User: How can a nanobody grip a site where a greasy methionine and leucines lie among positively charged arginines? The target is an HTH arsR-type domain-containing protein from Planctomycetota.

Target sequence: MAKAGRAAFREQAQGFGLLSDPTRLGILSLLAKGPKNVTALCQALGLKQPTVSHHLGLLRMGRLVVGTRQGKAVVYTTDRASLKALASALGKMMPK

Starting nanobody: QVQLQESGGGLVQAGGSLRLSCAASGHTPNIGFMGWFRQAPGKEREFVGAILLKHNLTSYADSVKDRFTISRDNAKNTVYLEMNNLKPEDTAVYYCAAPSNVYDDYTDYDRYKYWGQGTQVTVSS

Reply: It has to cover the nonpolar surface without stranding polar groups. Initially, its CDR1 and CDR2 loops gather around target Met61, while CDR3 follows the helix from Pro50 to Arg60. Numbering is sequential along each chain, with no antibody scheme. Every structure and binding effect here is computed by a predictive model, not measured.

User: The starting nanobody is our working design. Its Phe33 in CDR1 rests on target Met61, which Ile51 in CDR2 grazes, and Asp105 in CDR3 brushes target Arg60. Would Phe33→Ile + Ile51→Met + Asp105→Met tighten or loosen the grip?

Reply: Loosen it greatly, the prediction says, leaving no reliable binding geometry. Losing a ring beside Met61 or a negative charge near Arg60 could be responsible.

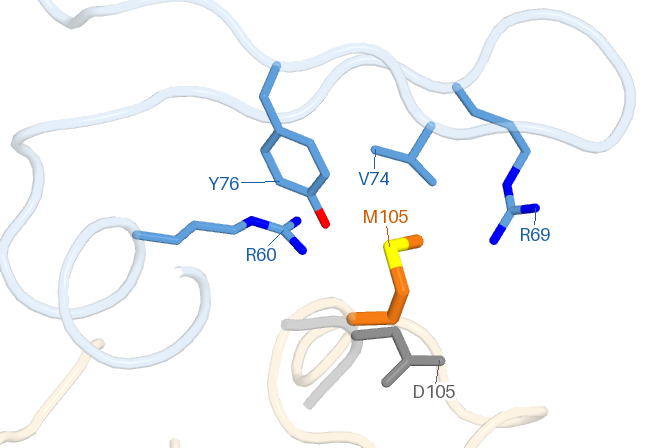
Asp105→Met near target Arg60 and Arg69, with the old side chain gray, the new one orange and target residues blue. Dashes in these pictures mark polar contacts in a single prediction; the text goes by what most predictions agree on, which may be fewer bonds.

User: Leu57 in CDR2 contacts target Gln14, Met61 and Gly62, and Thr107 in CDR3 skims target Arg60. Does Leu57→Tyr + Thr107→Arg make the binder stickier?

Reply: No, far less sticky in the model, which cannot place it confidently. The added arginine may repel Arg60, though the tyrosine could also contribute.

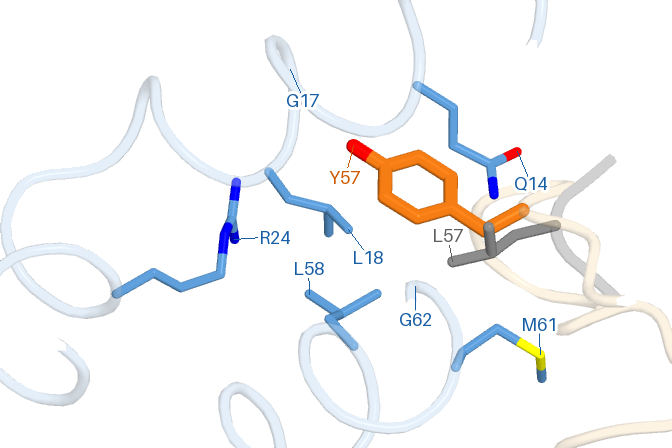
Leu57→Tyr beside target Gln14, Met61 and Gly62.

User: In CDR2, Asn56 grazes target Gln14, while Leu57 and Ser59 lean on target Met61. With Asn56→Gly + Leu57→Asp + Ser59→Asp, would binding remain the same?

Reply: No, predicted binding drops sharply, and the docking becomes uncertain. Two carboxylates are probably poor partners for methionine, and glycine may slacken the loop.

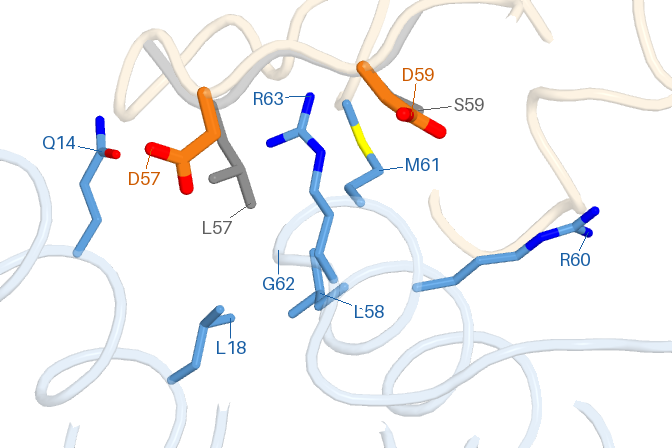
Leu57→Asp + Ser59→Asp near target Met61, overlaid on the working design's pose.

User: Asp104 in CDR3 hydrogen-bonds to target Ser53, Arg60 and Tyr76 and touches target Leu56. If we make Asp104→Ser + Asn56→Gly, also altering that light Gln14 contact, do we lose affinity?

Reply: Yes, predicted affinity falls steeply. With no trustworthy complex to inspect, this trial cannot say which substitution matters.

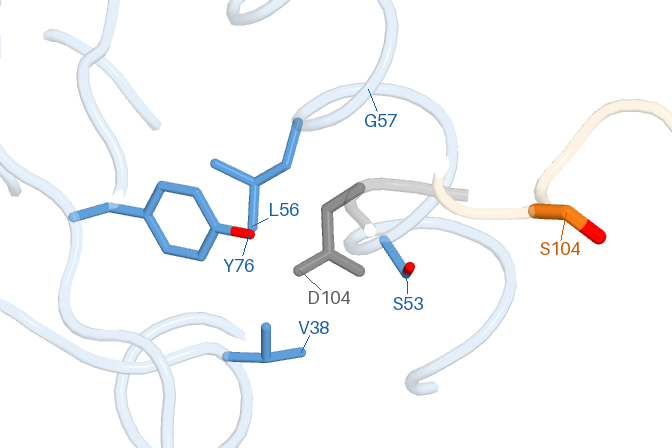
Asp104→Ser near target Ser53 and Tyr76, overlaid on the working design's pose.

User: Leu52 in CDR2 brushes target Leu58 and Met61. In CDR3, Tyr103 lies against target Pro50 and Ser53, and Tyr106 against target Gly57, Arg60 and Met61. Would you keep Leu52→Phe + Tyr103→Phe + Tyr106→Trp or drop it?

Reply: Drop it; modelled binding suffers badly and no clear arrangement emerges. Two larger side chains may crowd the helix around Met61.

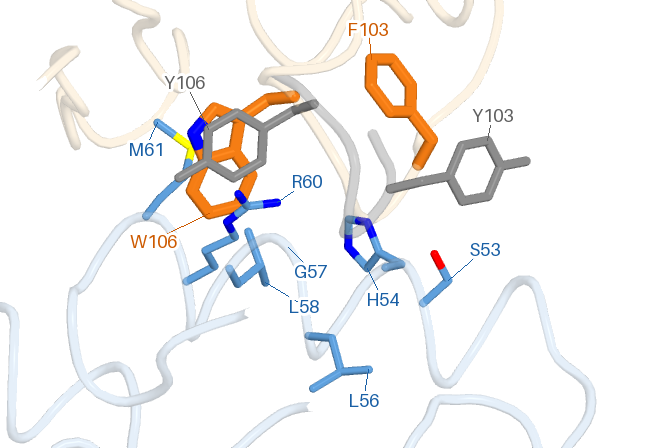
Tyr103→Phe + Tyr106→Trp along target Ser53, Gly57 and Met61, overlaid on the working design's pose.

User: Leu57 and Tyr106 both touch target Met61. Would Leu57→Ile + Tyr106→Thr tighten or loosen the grip?

Reply: Loosen it severely, by prediction, with no dependable fit. Threonine presumably cannot cover the surface that a tyrosine ring does.

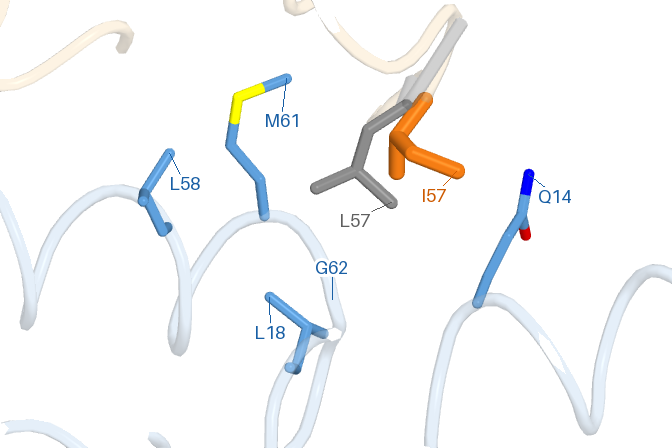
Leu57→Ile near target Met61 and Gly62, overlaid on the working design's pose.

User: Does Leu57→Val + Tyr106→Phe + Thr107→Gln, changing those two Met61 contacts and the faint one with Arg60, make it stickier?

Reply: No, much less sticky as modelled, and its placement is doubtful. These are fairly mild changes, and the contacts offer no explanation.

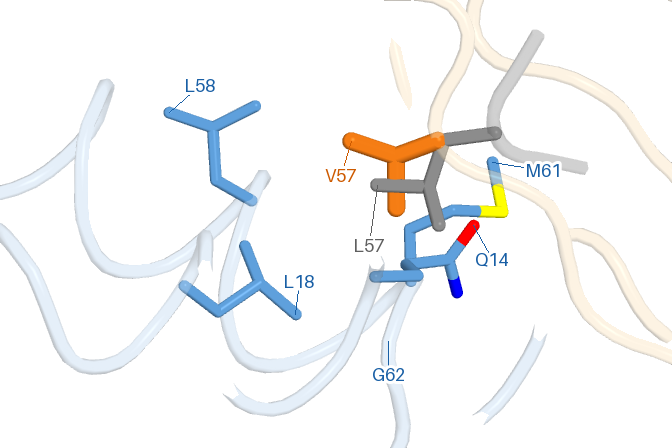
Leu57→Val beside target Gln14, Met61 and Gly62.

User: Leu52 skims target Leu58, Asp104 bonds to target Ser53, and Tyr106 covers target Met61. With Leu52→Phe + Asp104→Ala + Tyr106→Glu, would binding remain the same?

Reply: No, it is expected to decrease greatly, and no convincing complex forms. Glutamate might suit nearby Arg60, but is probably a poor replacement for a ring against Met61.

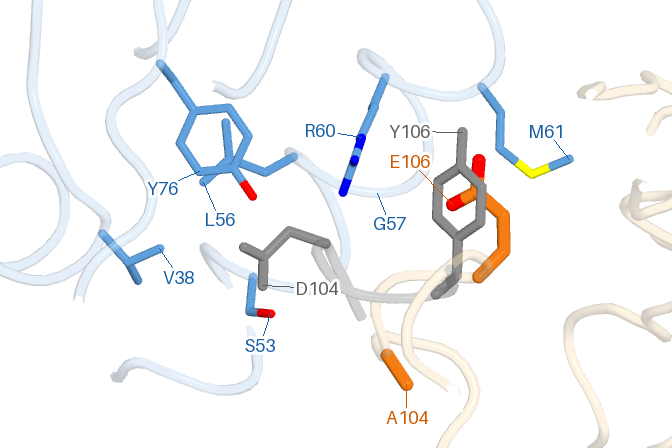
Asp104→Ala + Tyr106→Glu near target Ser53, Arg60 and Met61, overlaid on the working design's pose.

User: Tyr103 and Asp104 both meet target Ser53. If we make Tyr103→Arg + Asp104→Arg, do we lose affinity?

Reply: Yes, computed affinity falls heavily, with the orientation unresolved. Two long, positive side chains may fit badly so near target Arg60.

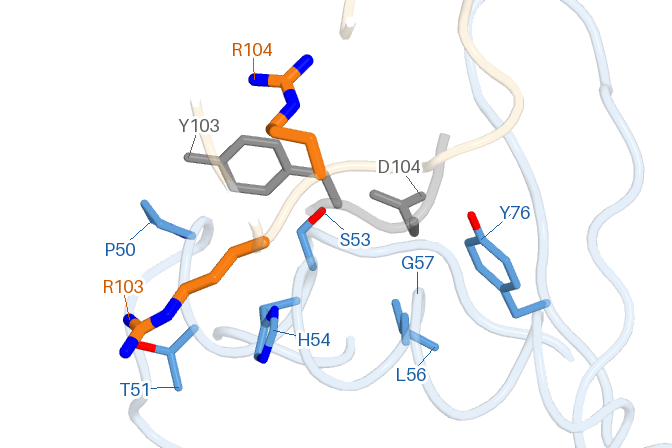
Tyr103→Arg + Asp104→Arg near target Pro50, Ser53 and Tyr76, overlaid on the working design's pose.

User: Leu57 sits on target Met61, and Tyr103 on target Pro50. Keep Leu57→Arg + Tyr103→Asn or drop it?

Reply: Drop it; predicted binding is far weaker, with no settled position. Both substitutions make packing side chains more polar, plausibly weakening two separate footholds.

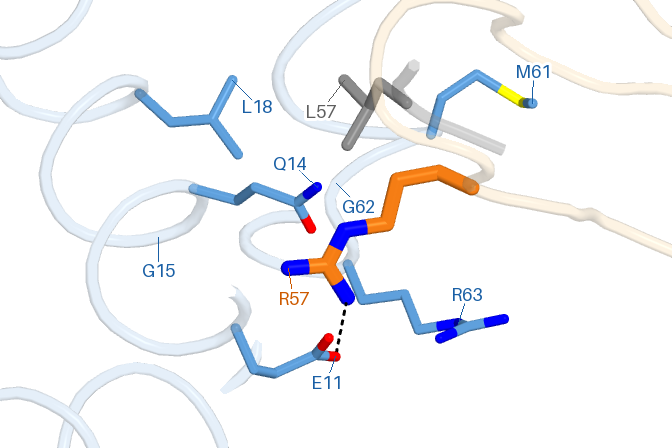
Leu57→Arg near target Gln14, Met61 and Arg63.

User: Phe33 touches target Met61, and Asp104 bonds to target Ser53, Arg60 and Tyr76. Would Phe33→Leu + Asp104→Ser tighten or loosen the grip?

Reply: Neither, likely; the prediction is about level, so the working design stays. Leu33 still meets Met61 and Ser104 preserves the hydrogen bonds, although Leu57 slips off target Met61 and Gly62. Since serine is tolerated here, its earlier failure may reflect the accompanying Asn56→Gly.

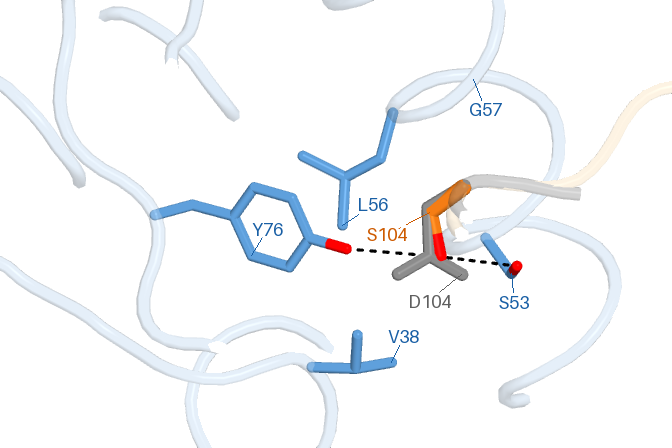
Asp104→Ser beside target Ser53, Leu56 and Tyr76.

User: Asn56 grazes target Gln14, Asn101 in CDR3 grazes target His54, and Asp104 has its hydrogen-bond network. Does Asn56→Arg + Asn101→Arg + Asp104→Ala make it stickier?

Reply: Yes, stickier in the model, and this becomes the working design. Arg101 now rests against His54, while Arg56 still only brushes Gln14. Ala104 loses the side-chain hydrogen bonds but retains backbone bonds to target Ser53 and Arg60. The added packing may outweigh that loss, though no substitution is isolated.

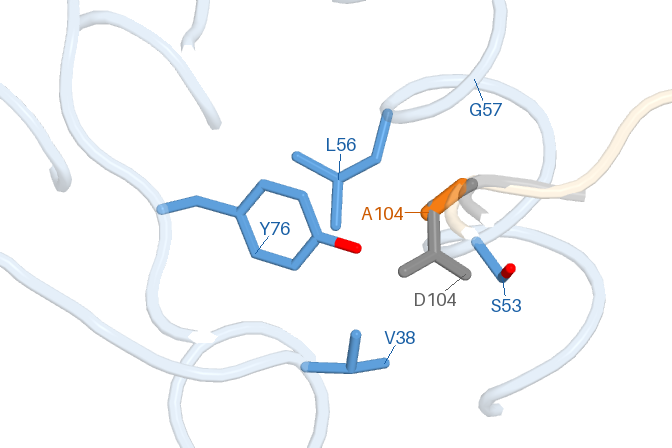
Asp104→Ala beside target Ser53, Leu56 and Tyr76.

User: Leu53 in CDR2 has no steady target contact. Val102 in CDR3 makes a backbone hydrogen bond to target His54 and touches target Gly57. With Leu53→Trp + Val102→Leu, would binding remain the same?

Reply: No, predicted binding increases, and both substitutions join the working design. Leu102 gives up that bond but nestles against target His54, Gly57 and Leu58, so its longer reach may help. Trp53 makes no lasting contact.

Neighbors shift too. Binder His55 replaces Leu52 against Leu58, Arg56 gains a backbone hydrogen bond to target Gln14, and Arg101 moves from His54 to target Pro50, which Tyr103 leaves.

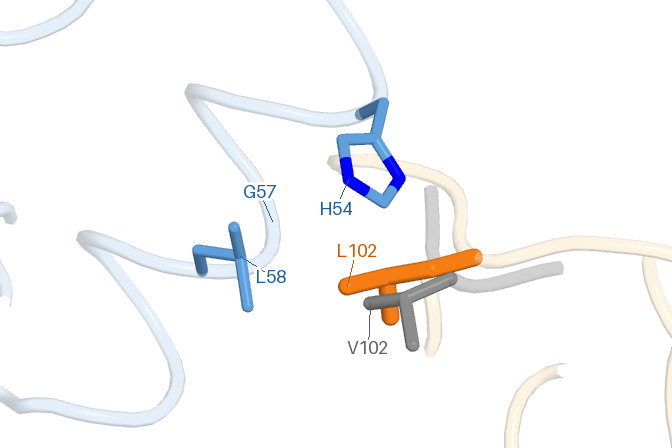
Val102→Leu beside target His54, Gly57 and Leu58.

User: Ile51 skims target Met61, and Leu57 contacts target Met61 and Gly62. If we make Ile51→Lys + Leu57→Trp, do we lose affinity?

Reply: Yes, modelled affinity falls, so neither is kept. Trp57 additionally reaches target Gln14 and Leu18, while Lys51 just grazes Met61. However, His55 loses target Leu58 and Arg56 loses its bond to Gln14, suggesting that CDR2 is nudged out of place.

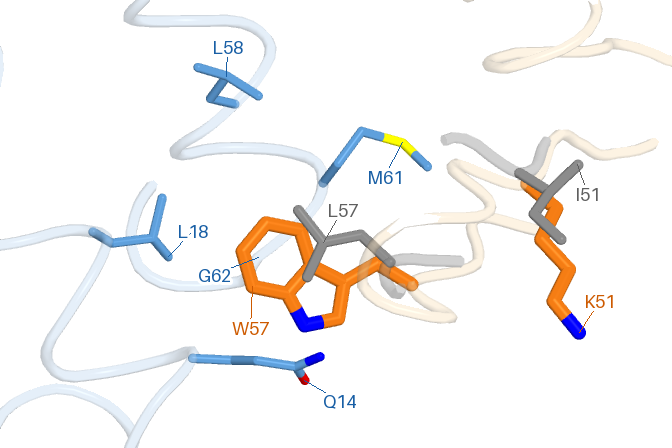
Ile51→Lys + Leu57→Trp near target Gln14, Leu18 and Met61.

User: Ala104 holds target Ser53 and Arg60 through backbone bonds, and Thr107 brushes Arg60. Keep Ala104→Asp + Thr107→Asp or drop it?

Reply: Keep it as the working design; predicted binding improves. Asp104 restores side-chain hydrogen bonds to target Ser53 and Tyr76, and Asp107 forms salt bridges with target Arg60 and Arg69. Both carboxylates find complementary partners, so either or both may help.

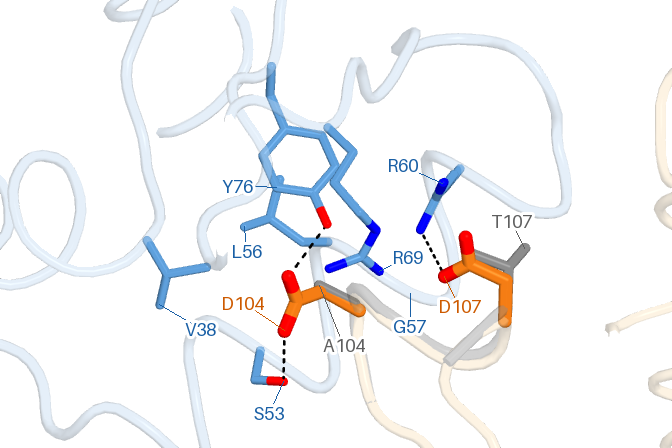
Ala104→Asp + Thr107→Asp near target Ser53, Arg60, Arg69 and Tyr76.

User: Asp104 again bonds to target Ser53 and Tyr76, while Arg111 in CDR3 has no stable target contact. Would Asp104→Ala + Arg111→Tyr tighten or loosen the grip?

Reply: Loosen it, according to the prediction, so the working design stands. Ala104 loses Tyr76 and the side-chain bond to Ser53, and Tyr111 finds no partner. Binder Asp105 picks up Tyr76 and Tyr106 gains target Gly57, but Asp107 loses Arg69, Arg101 leaves Pro50, and His55 loses a backbone bond to Gln14. A weakened polar network is a plausible cause, though Tyr111 could act indirectly.

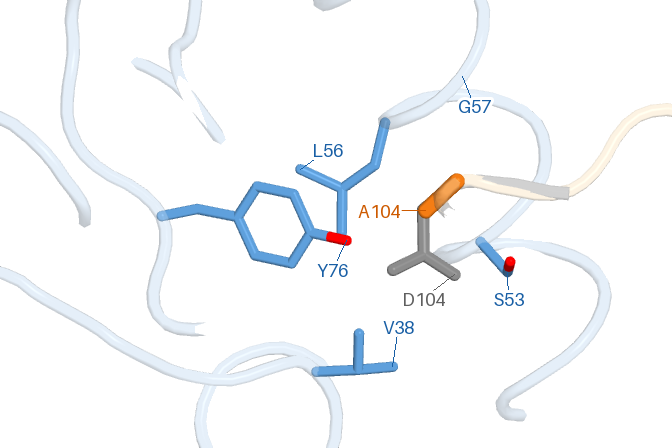
Asp104→Ala beside target Ser53, Leu56 and Tyr76.

User: Which design comes out best, and what does this target want?

Reply: The best carries Leu53→Trp + Asn56→Arg + Asn101→Arg + Val102→Leu + Thr107→Asp, with Asp104 restored. Its interface is confidently modelled, and its predicted binding far exceeds the starting design's.

Final sequence: QVQLQESGGGLVQAGGSLRLSCAASGHTPNIGFMGWFRQAPGKEREFVGAILWKHRLTSYADSVKDRFTISRDNAKNTVYLEMNNLKPEDTAVYYCAAPSRLYDDYDDYDRYKYWGQGTQVTVSS

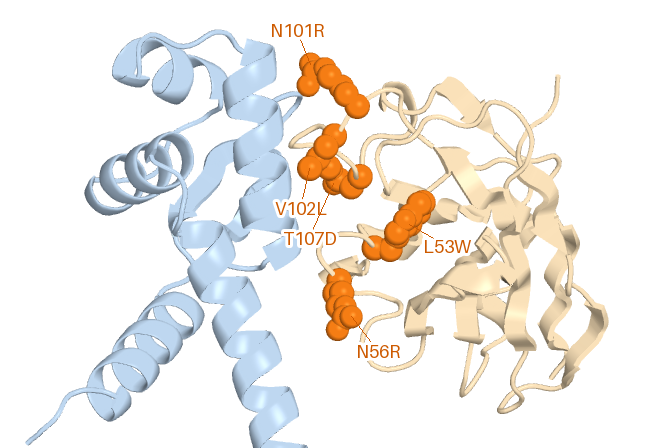
The whole final complex, with the target pale blue, the binder pale orange and side chains that differ from the start as orange spheres.

The predictions favor surrounding target Met61 with binder Phe33, Leu57, Ser59 and Tyr106, and setting a leucine at binder position 102 against target His54, Gly57 and Leu58. Arg101 covers target Pro50, while CDR2 makes backbone hydrogen bonds to target Gln14 and Arg63.

They also favor a small residue at binder position 104, whose backbone holds target Ser53 and Arg60. Serine and alanine can serve, but the best design pairs aspartate there with Asp107, which bridges target Arg60 and Arg69. Charge preferences look local, since binder Arg56 is tolerated near target Arg10.

The modelled results argue against acids facing Met61, arginine at binder positions 103, 104 or 107, and replacing Leu57 or Tyr106. Those substitutions all come in combinations, so each warning is an inference.